The target is the DUF503 domain-containing protein from Syntrophomonadaceae, and the binder is a nanobody of 124 residues.

Target sequence: MYVVYGKITLFLPYCSSLKEKRKIVLSIVDRVRKRFNVSIAEVDDHELWQRCSLGFAAVTAKHAEIESIIEAVYSSMDRHINQLQILSFHYDITRPSDK

Starting nanobody: QVQLVESGGGLVQAGGSLRLSCAASGRTSSITSMGWFRQAPGKEREFVAAIKLLSGKTYYADSVKGRFTISRDNAKNTVYLQMNSLKPEDTAVYYCAAKPPGRNVYRPDEYNYWGQGTQVTVSS

This is the structural model for those sequences.
């Protein structure tokens, strides 16, 4: 069993309200969830219009699926390339096999 | 955040071989691909080869297919470029590069981390 998890920090240079930010964030979150069973949410910078910190985590039985999950999370943000910049994208992989 | 150190460059006669190494250190969990670019004097930096670190999928410029092989050792956070059948036109500074998630391994502007470069000179 594999757990992939990470944190993404976004800059939204044209965002002018929290309502506008939430619309972008929901679009990202909904697209990720359509393809994979991924937990994803805003985890910091909630009050900032032009910053967004997203955390994500997923479980999979297949090592080969990890790359697909990471690329799906990235792709959901890339669809908004005209509205955001990815400042950082950090992930890690753990095997909870200590039984 | 990620440092890249190349090694293995040098002078070799045409038809010879070299093996380049690139060791990655620092926050390597922020990258998903590593690759090699080269730049000859007065030319733009061009793509040579790339490897996806998780799947092992490889990509090559047409000019090096069949002659160059990219490989990885994830335990050492190192990628290698085996260069066989070298030609004088392969003479360049070879740069190791690493990129975050994204689809286009061919574009240098998608790579966030770069090594200092290692000179490869192929004499006729």
């Amino acid at each position: 069993m594999y757990v992939v998890y990470g944190k993404i920090t976004l800059f939204l240079p044209y965002c002018s309200s929290l309502k506008e930010k939430r619309k972008i964030v929901l679009s990202i979150v909904d697209r990720v969830r359509k393809r994979f069973n991924v937990s994803i949410a805003e985890v910091d910078d909630h009050e900032l219009w032009q910053r967004c910190s997203l955390g994500f985590a997923a479980v999979t039985a297949k090592h080969a699926e990890i790359e697909s999950i990471i690329e799906a999370v990235y792709s959901s943000m890339d669809r908004h390339i005209n509205q955001l910049q990815i400042l950082s994208f950090h992930y890690d992989i753990t095997r909870p096999s200590d039984k | 955040q990620v440092q890249l150190v190349e090694s293995g460059g040098g002078l070799v006669q045409a038809g010879g071989s070299l093996r380049l190494s690139c060791a990655a250190s620092g926050r390597t969990s922020s990258i998903t691909s590593m690759g090699w670019f080269r730049q000859a004097p007065g030319k733009e930096r061009e793509f040579v080869a790339a490897i996806k670190l998780l799947s092992g999928k490889t990509y090559y410029a047409d000019s090096v297919k069949g002659r160059f092989t990219i490989s990885r050792d994830n335990a050492k956070n190192t990628v290698y470029l085996q260069m066989n059948s070298l030609k004088p036109e392969d003479t360049a500074v070879y740069y190791c590069a690493a990129k975050p998630p994204g689809r286009n391994v061919y574009r240098p502007d998608e790579y966030n981390y770069w090594g200092q470069g290692t000179q490869v000179t192929v004499s006729s």

Everything said here about structure and binding comes from computation; none of it has been measured in a laboratory. Residues are numbered sequentially along each chain shown.

## Candidate 1: G102F

The starting design is the first incumbent, and this candidate changes one residue in its third binding loop, CDR3: G102F. The mutation is expected to weaken the complex with the target. Gly102 has no side chain beyond a hydrogen, while Phe102 brings a large aromatic ring. Neither version gives a placement on the target that can be trusted, so there are no contacts to compare. Bulk at this spot may be the problem, but that is only an inference. The starting design remains the incumbent.

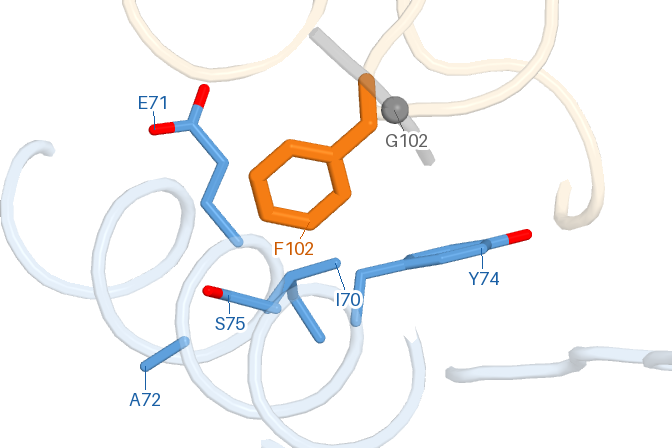
Close-up of G102F, with the old side chain in gray, the new one in orange and the target's Ile70, Glu71, Ala72, Tyr74 and Ser75 in blue. Each close-up shows one of several predicted models, with close polar atoms joined by dashes; the discussion ignores those that don't recur across predictions.

## Candidate 2: S29F

The mutation here is S29F, in the first loop, CDR1. On this prediction, S29F would make binding weaker. A small polar side chain gives way to a large, greasy aromatic one. The model still can't settle how the nanobody sits, before or after, so the contacts offer no explanation; the added size may simply not suit this position. The starting design stays the incumbent.

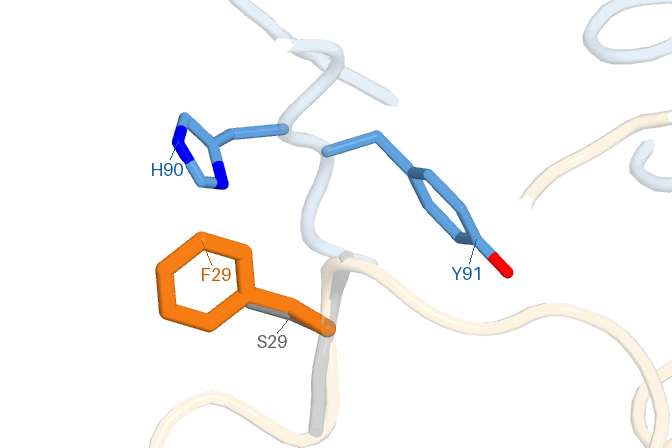
Close-up of S29F beside the target's His90 and Tyr91.

## Candidate 3: S29F, T32Y, P101F

Three mutations arrive together: S29F and T32Y in CDR1, and P101F in CDR3. The triple variant's engagement with the target likely fades. All three put an aromatic ring where a smaller side chain was. S29F is already predicted to cost binding by itself, so it may contribute here, but the shares of T32Y and P101F can't be separated. Again, no dependable pose exists on either side of the comparison. The incumbent is unchanged.

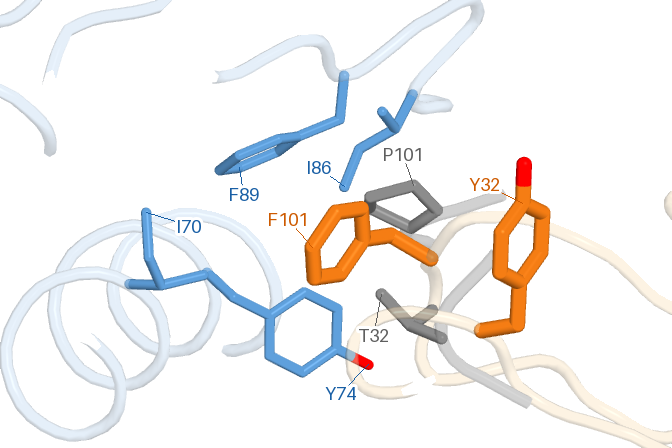
Close-up of P101F and T32Y, with the old binder laid onto the new pose and the target's Ile70, Tyr74, Ile86 and Phe89 drawn.

## Candidate 4: R27P, P101L, R103Y

This candidate combines R27P in CDR1 with P101L and R103Y in CDR3. Following these mutations, the binder is predicted to bind the target more weakly. Two positive charges disappear, and the rigid Pro101 becomes a flexible Leu. Losing charge could matter against a target surface with acidic residues, though the uncertain placement leaves this untested, and no single mutation can be blamed. The starting design is still the incumbent.

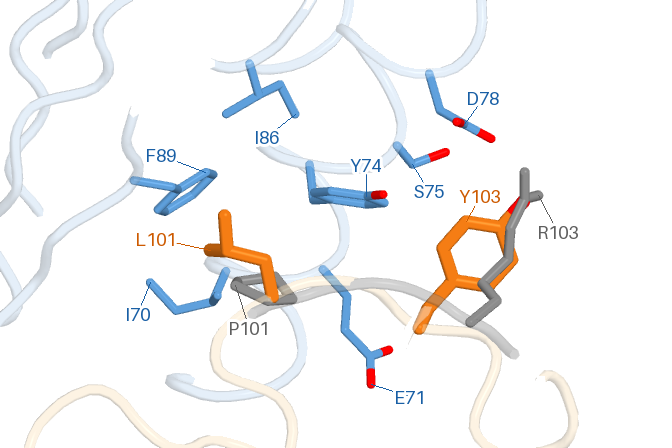
Close-up of P101L and R103Y near the target's Ile70, Glu71, Tyr74, Ser75, Asp78, Ile86 and Phe89.

## Candidate 5: S29W, S30N, I31V

Three neighbors in CDR1 change at once: S29W, S30N and I31V. Together they are expected to weaken the complex with the target. S30N and I31V are modest swaps, polar for polar and greasy for greasy. S29W is the drastic one, and like S29F it places a big aromatic side chain at position 29. That makes it the likelier culprit, but the trio is never split, and the pose is too uncertain to show contacts. The incumbent holds.

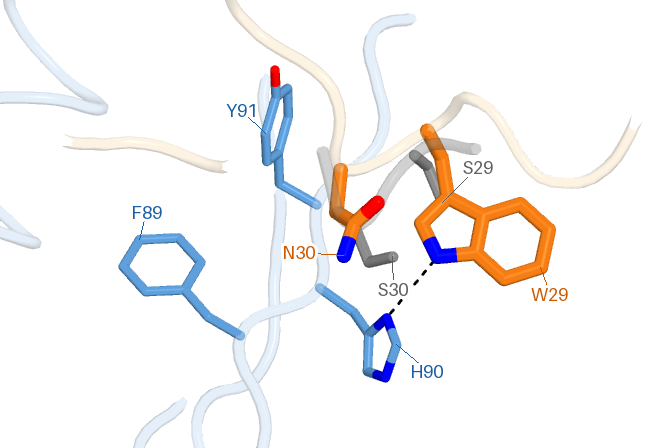
Close-up of S29W and S30N beside the target's Phe89, His90 and Tyr91.

## Candidate 6: S29M, T32M, S55E

S29M and T32M swap small polar residues of CDR1 for long, greasy ones, while S55E adds a negative charge in the second loop, CDR2. On this prediction, the three mutations would make binding weaker. With no reliable placement for either design, the contacts are silent. One possibility is that the new Glu is repelled by acidic residues on the target, but the Met residues could equally be at fault. The incumbent doesn't change.

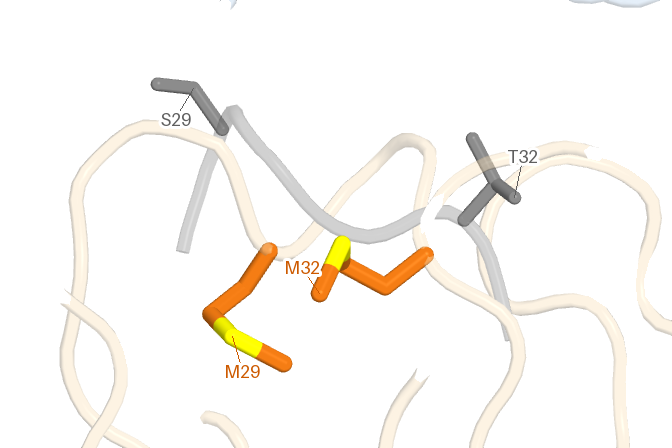
Close-up of S29M and T32M, with the old binder laid onto the new pose and no target residue close enough to be drawn.

## Candidate 7: L54T, P101N

L54T in CDR2 and P101N in CDR3 are tested as a pair. This variant's engagement with the target likely fades. Both mutations replace a nonpolar side chain with a polar one, which would hurt if either position faces a greasy part of the target. That remains an inference, because the model places neither version with confidence. The starting design is still the one to beat.

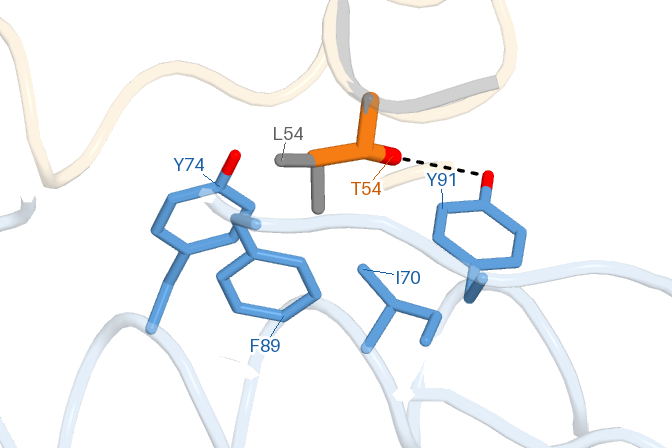
Close-up of L54T, with the old binder laid onto the new pose and the target's Ile70, Tyr74, Phe89 and Tyr91 drawn.

## Candidate 8: L54I

A single mutation in CDR2, L54I, exchanges one greasy side chain for another of the same size but different branching. Following L54I, the binder is predicted to bind the target more strongly, and it becomes the new incumbent. A usable pose now appears. In it, Ile54 lies against the target's Ile66, Glu67, Tyr91 and Ile93, a largely nonpolar setting. The shape of Ile may fit there better than that of Leu, though Leu54 has no trusted contacts to set beside it.

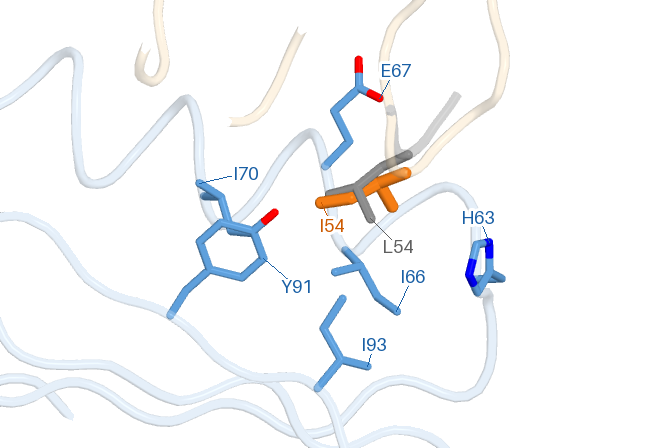
Close-up of L54I among the target's His63, Ile66, Glu67, Ile70, Tyr91 and Ile93.

## Candidate 9: S29G, E110K

Added to the L54I design are S29G in CDR1 and E110K in CDR3. The pair is expected to strengthen the complex with the target, so both mutations are carried forward. The contacts don't say why. Residue 29 holds the same backbone-to-backbone hydrogen bond with the target's Tyr91 whether it is Ser or Gly, and residue 110 has no lasting contact in either form. Swapping a negative charge for a positive one might help at a distance, since the target's Glu67 and Glu71 are nearby in the interface, but the two mutations are not separated.

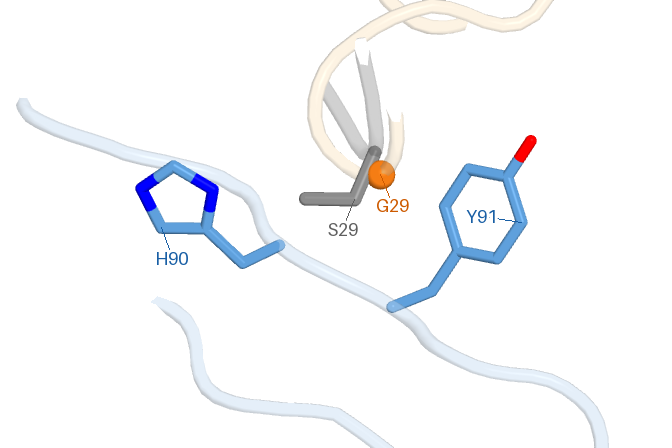
Close-up of S29G beside the target's His90 and Tyr91.

## Candidate 10: P101H

In CDR3, P101H is tried alone. On this prediction, P101H would make binding much weaker. In the incumbent, Pro101 nestles against the target's Ile70, Tyr74 and Phe89. With His101, the model no longer finds a credible pose at all. The likely reason is that a more polar side chain is a poor partner for that greasy cluster. The incumbent keeps Pro101.

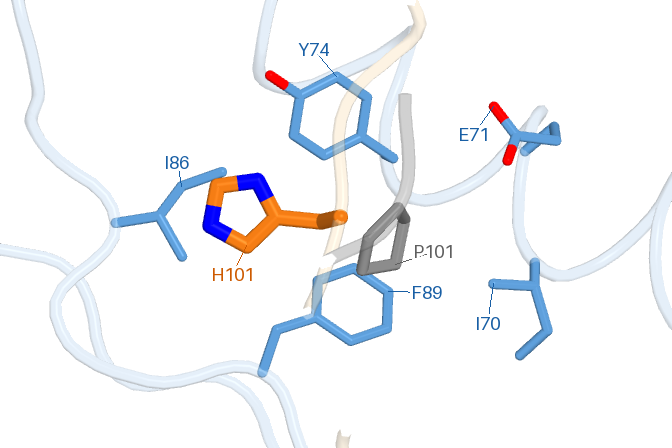
Close-up of P101H near the target's Ile70, Glu71, Tyr74, Ile86 and Phe89.

## Candidate 11: K52R, S55N

Two CDR2 mutations come together: K52R and S55N. The variant's engagement with the target likely remains steady. Lys52 touches the target's Glu67 and forms a salt bridge with Glu71; Arg52 keeps both and adds a salt bridge with Glu67. Binder residue Arg103 also gains a salt bridge with Glu67 and contact with Glu71. On the other side, Ser55 bonds to Glu67 through both backbone and side chain, and Asn55 keeps only the side-chain hydrogen bond. Gains and loss may roughly cancel. The incumbent stays as it was.

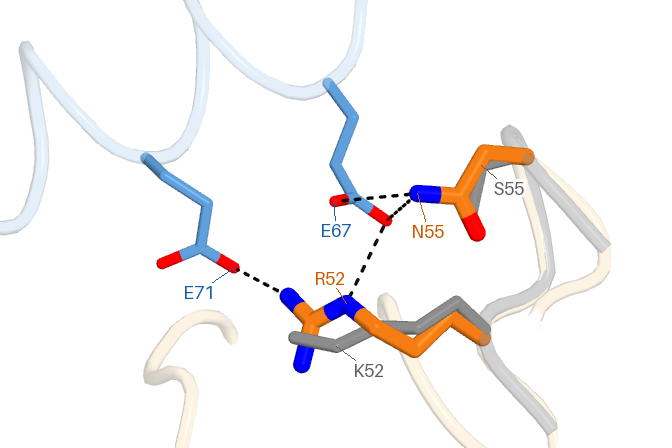
Close-up of K52R and S55N with the target's Glu67 and Glu71.

## Candidate 12: S30D, P101E

S30D in CDR1 is paired with P101E in CDR3, adding two negative charges. Following these mutations, the binder is predicted to bind the target far more weakly. Ser30 only grazes the target's Phe89 and His90, whereas Pro101 sits firmly on Ile70, Tyr74 and Phe89. Neither set of contacts survives in a believable pose. A charged side chain suits a greasy cluster badly, so P101E is the more suspect, but S30D isn't cleared. The incumbent is kept.

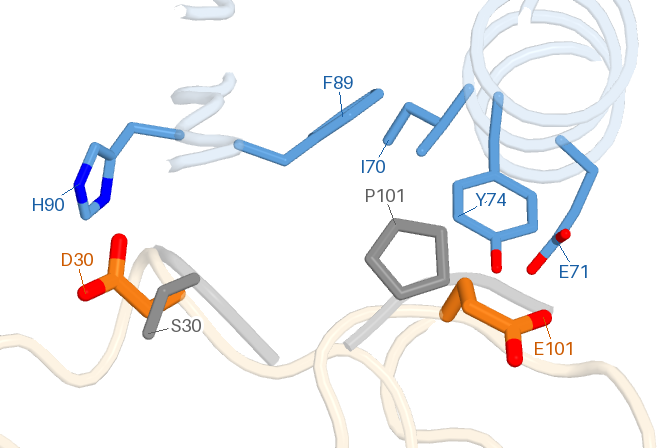
Close-up of P101E and S30D, with the variant laid onto the earlier design's pose and the target's Ile70, Glu71, Tyr74, Phe89 and His90 drawn.

## Candidate 13: I31A, S55N

I31A in CDR1 joins S55N in CDR2. The pair is expected to weaken the complex with the target. Residue 31 keeps its backbone hydrogen bond to the target's Tyr91 as Ala. Asn55 again lacks the backbone bond to Glu67 that Ser55 makes, and Lys52 shifts its salt bridge from Glu71 to Glu67. S55N is tolerated alongside K52R, so the lost greasy bulk of Ile31 may matter, but the pair leaves this open. The incumbent stands.

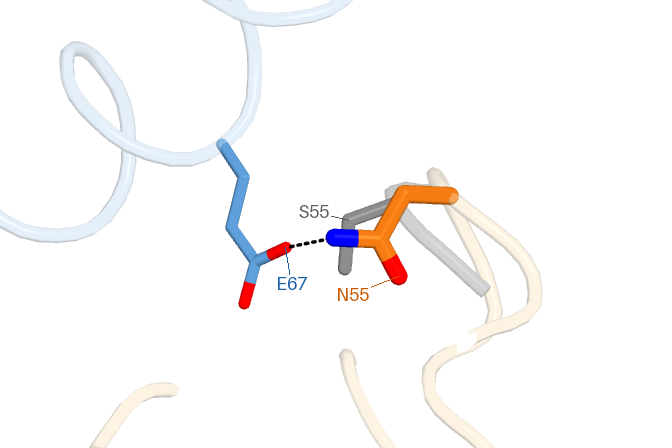
Close-up of S55N with the target's Glu67.

## Candidate 14: R103K

The single mutation R103K, in CDR3, trades one positively charged residue for another. On this prediction, R103K would make binding no different. Arg103 and Lys103 each make only a marginal contact with the target's Glu71. Keeping the charge while changing little else fits an even result. The incumbent retains Arg103.

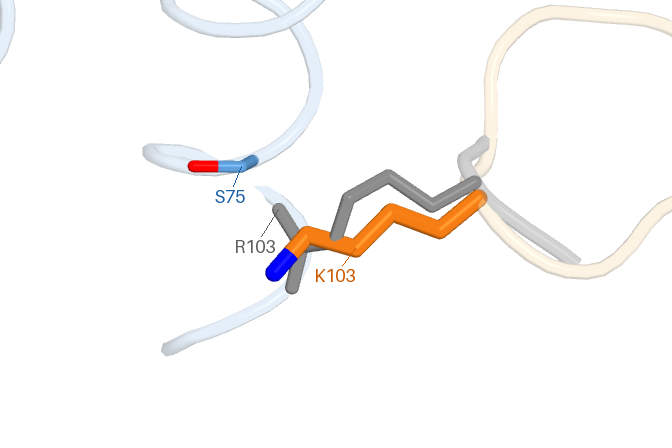
Close-up of R103K with the target's Ser75.

## Candidate 15: T32Y

T32Y, alone this time, puts a large aromatic residue into CDR1. The variant's engagement with the target likely fades, even though the new side chain finds plenty to touch. Thr32 rests on the target's Tyr91. Tyr32 instead contacts Glu67, Ile70 and Glu71 and forms a hydrogen bond with Glu71. Meanwhile, binder residue Gly102 loses its backbone hydrogen bond to Glu71. The bulky ring may disturb CDR3 more than its own contacts repay. Thr32 stays in the incumbent.

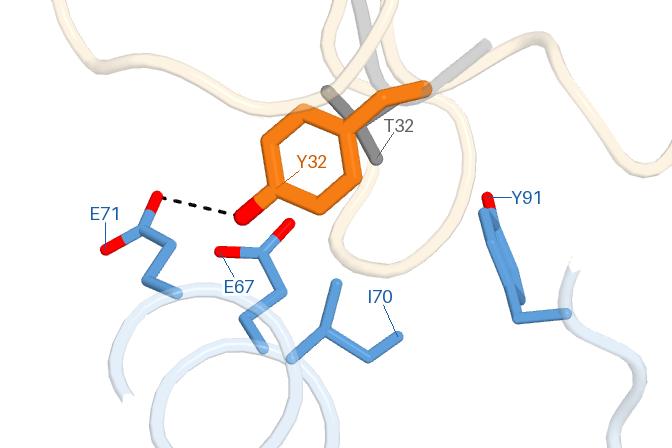
Close-up of T32Y near the target's Glu67, Ile70, Glu71 and Tyr91.

## Candidate 16: T32I, K52R, S55N

T32I in CDR1 is combined with K52R and S55N in CDR2. Following these mutations, the binder is predicted to bind the target more strongly, and all three enter the new incumbent. Ile32 leaves Tyr91 and lies against the target's Ile70 and Glu71. Arg52 forms salt bridges with Glu67 and Glu71, Asn55 keeps a side-chain hydrogen bond to Glu67, and binder residue Arg103 now presses on Glu71. Since K52R and S55N without T32I come out level, T32I probably supplies the gain, perhaps through greasy contact with Ile70.

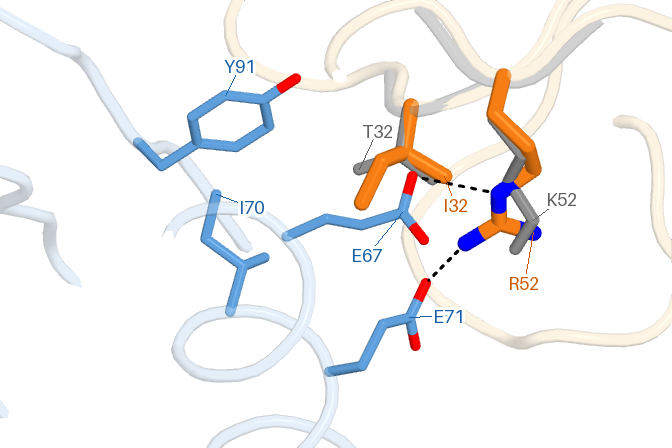
Close-up of T32I and K52R with the target's Glu67, Ile70, Glu71 and Tyr91.

## Candidate 17: N55W, G102K

N55W in CDR2 and G102K in CDR3 are introduced together. They are expected to weaken the complex with the target severely. Asn55 gives up its hydrogen bond to the target's Glu67, and Gly102 its backbone hydrogen bond to Glu71, as the confident pose disappears. Both replacements are much larger than what they replace, which may be more than these spots can hold. Which one does more harm is unknown. The incumbent is untouched.

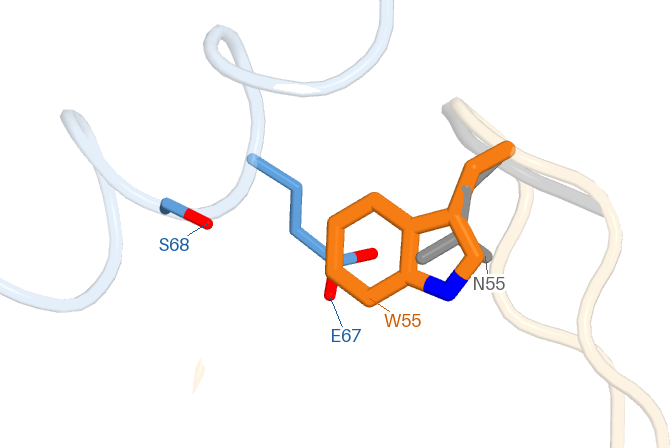
Close-up of N55W, with the variant laid onto the earlier design's pose and the target's Glu67 and Ser68 drawn.

## Candidate 18: R52K, I54Q, P101W

This candidate carries R52K and I54Q in CDR2 and P101W in CDR3. On this prediction, the three mutations would make binding much weaker. The incumbent's salt bridges from Arg52 to the target's Glu67 and Glu71, and the greasy contacts of Ile54 and Pro101, no longer appear in any pose worth trusting. Lys52 serves well in earlier incumbents, so suspicion falls more on polar Gln54 or bulky Trp101, without deciding between them. The incumbent remains.

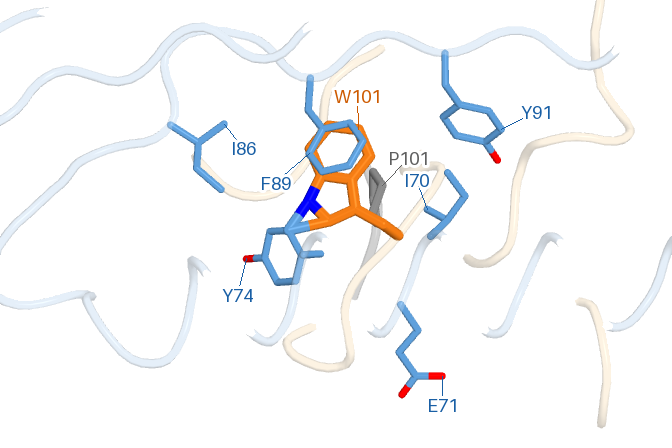
Close-up of P101W near the target's Ile70, Glu71, Tyr74, Ile86, Phe89 and Tyr91.

## The final design and what this target wants

The overall best is the incumbent left standing, which carries S29G, T32I, K52R, L54I, S55N and E110K. It is predicted to bind far more strongly than the starting design, in a pose held with moderate confidence.

Final nanobody: QVQLVESGGGLVQAGGSLRLSCAASGRTGSIISMGWFRQAPGKEREFVAAIRLINGKTYYADSVKGRFTISRDNAKNTVYLQMNSLKPEDTAVYYCAAKPPGRNVYRPDKYNYWGQGTQVTVSS

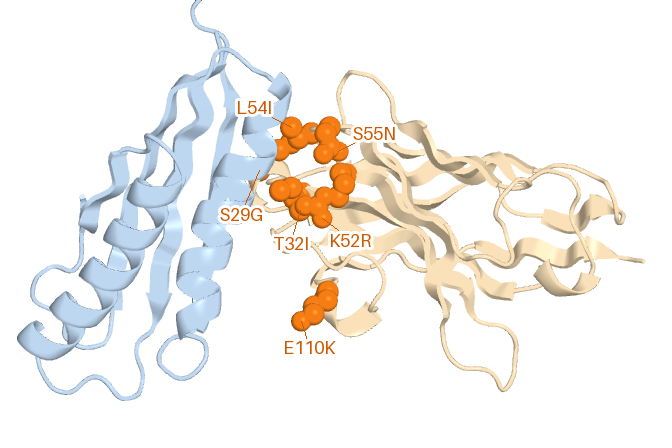
The whole final complex, with the target in pale blue, the binder in pale orange and the side chains that differ from the start as orange spheres.

The predicted site joins helix residues of the target, chiefly Ile66, Glu67, Ile70, Glu71 and Tyr74, to strand residues Phe89, His90, Tyr91 and Ile93. It asks for greasy side chains in some places and positive charge in others.

The predictions favor Pro at binder position 101, against Ile70, Tyr74 and Phe89. His alone is a large setback, and Phe, Leu, Asn, Glu and Trp all appear only in losing combinations. Position 54 favors Ile, which improves on Leu; polar Thr and Gln fare badly, though always in company. Position 32 favors a greasy side chain of moderate size: Ile probably helps, while Tyr alone hurts.

Position 52 wants a positive charge facing Glu67 and Glu71, and Lys or Arg can supply it. Arg103 and Lys103 look interchangeable. Position 55 accepts Ser or Asn, small polar residues that hydrogen-bond to Glu67; Glu and Trp there occur only in losing groups.

Gly102 is best left alone: Phe is predicted to hurt, and Lys fails alongside N55W. Position 29 seems to want something small, since Phe weakens binding by itself and Gly belongs to a winning pair. Its backbone, like that of Ile31, bonds to Tyr91.

What to avoid, then, is polarity or charge at 101, large side chains at 29 and 102, and, more tentatively, added negative charge facing the target's two glutamates.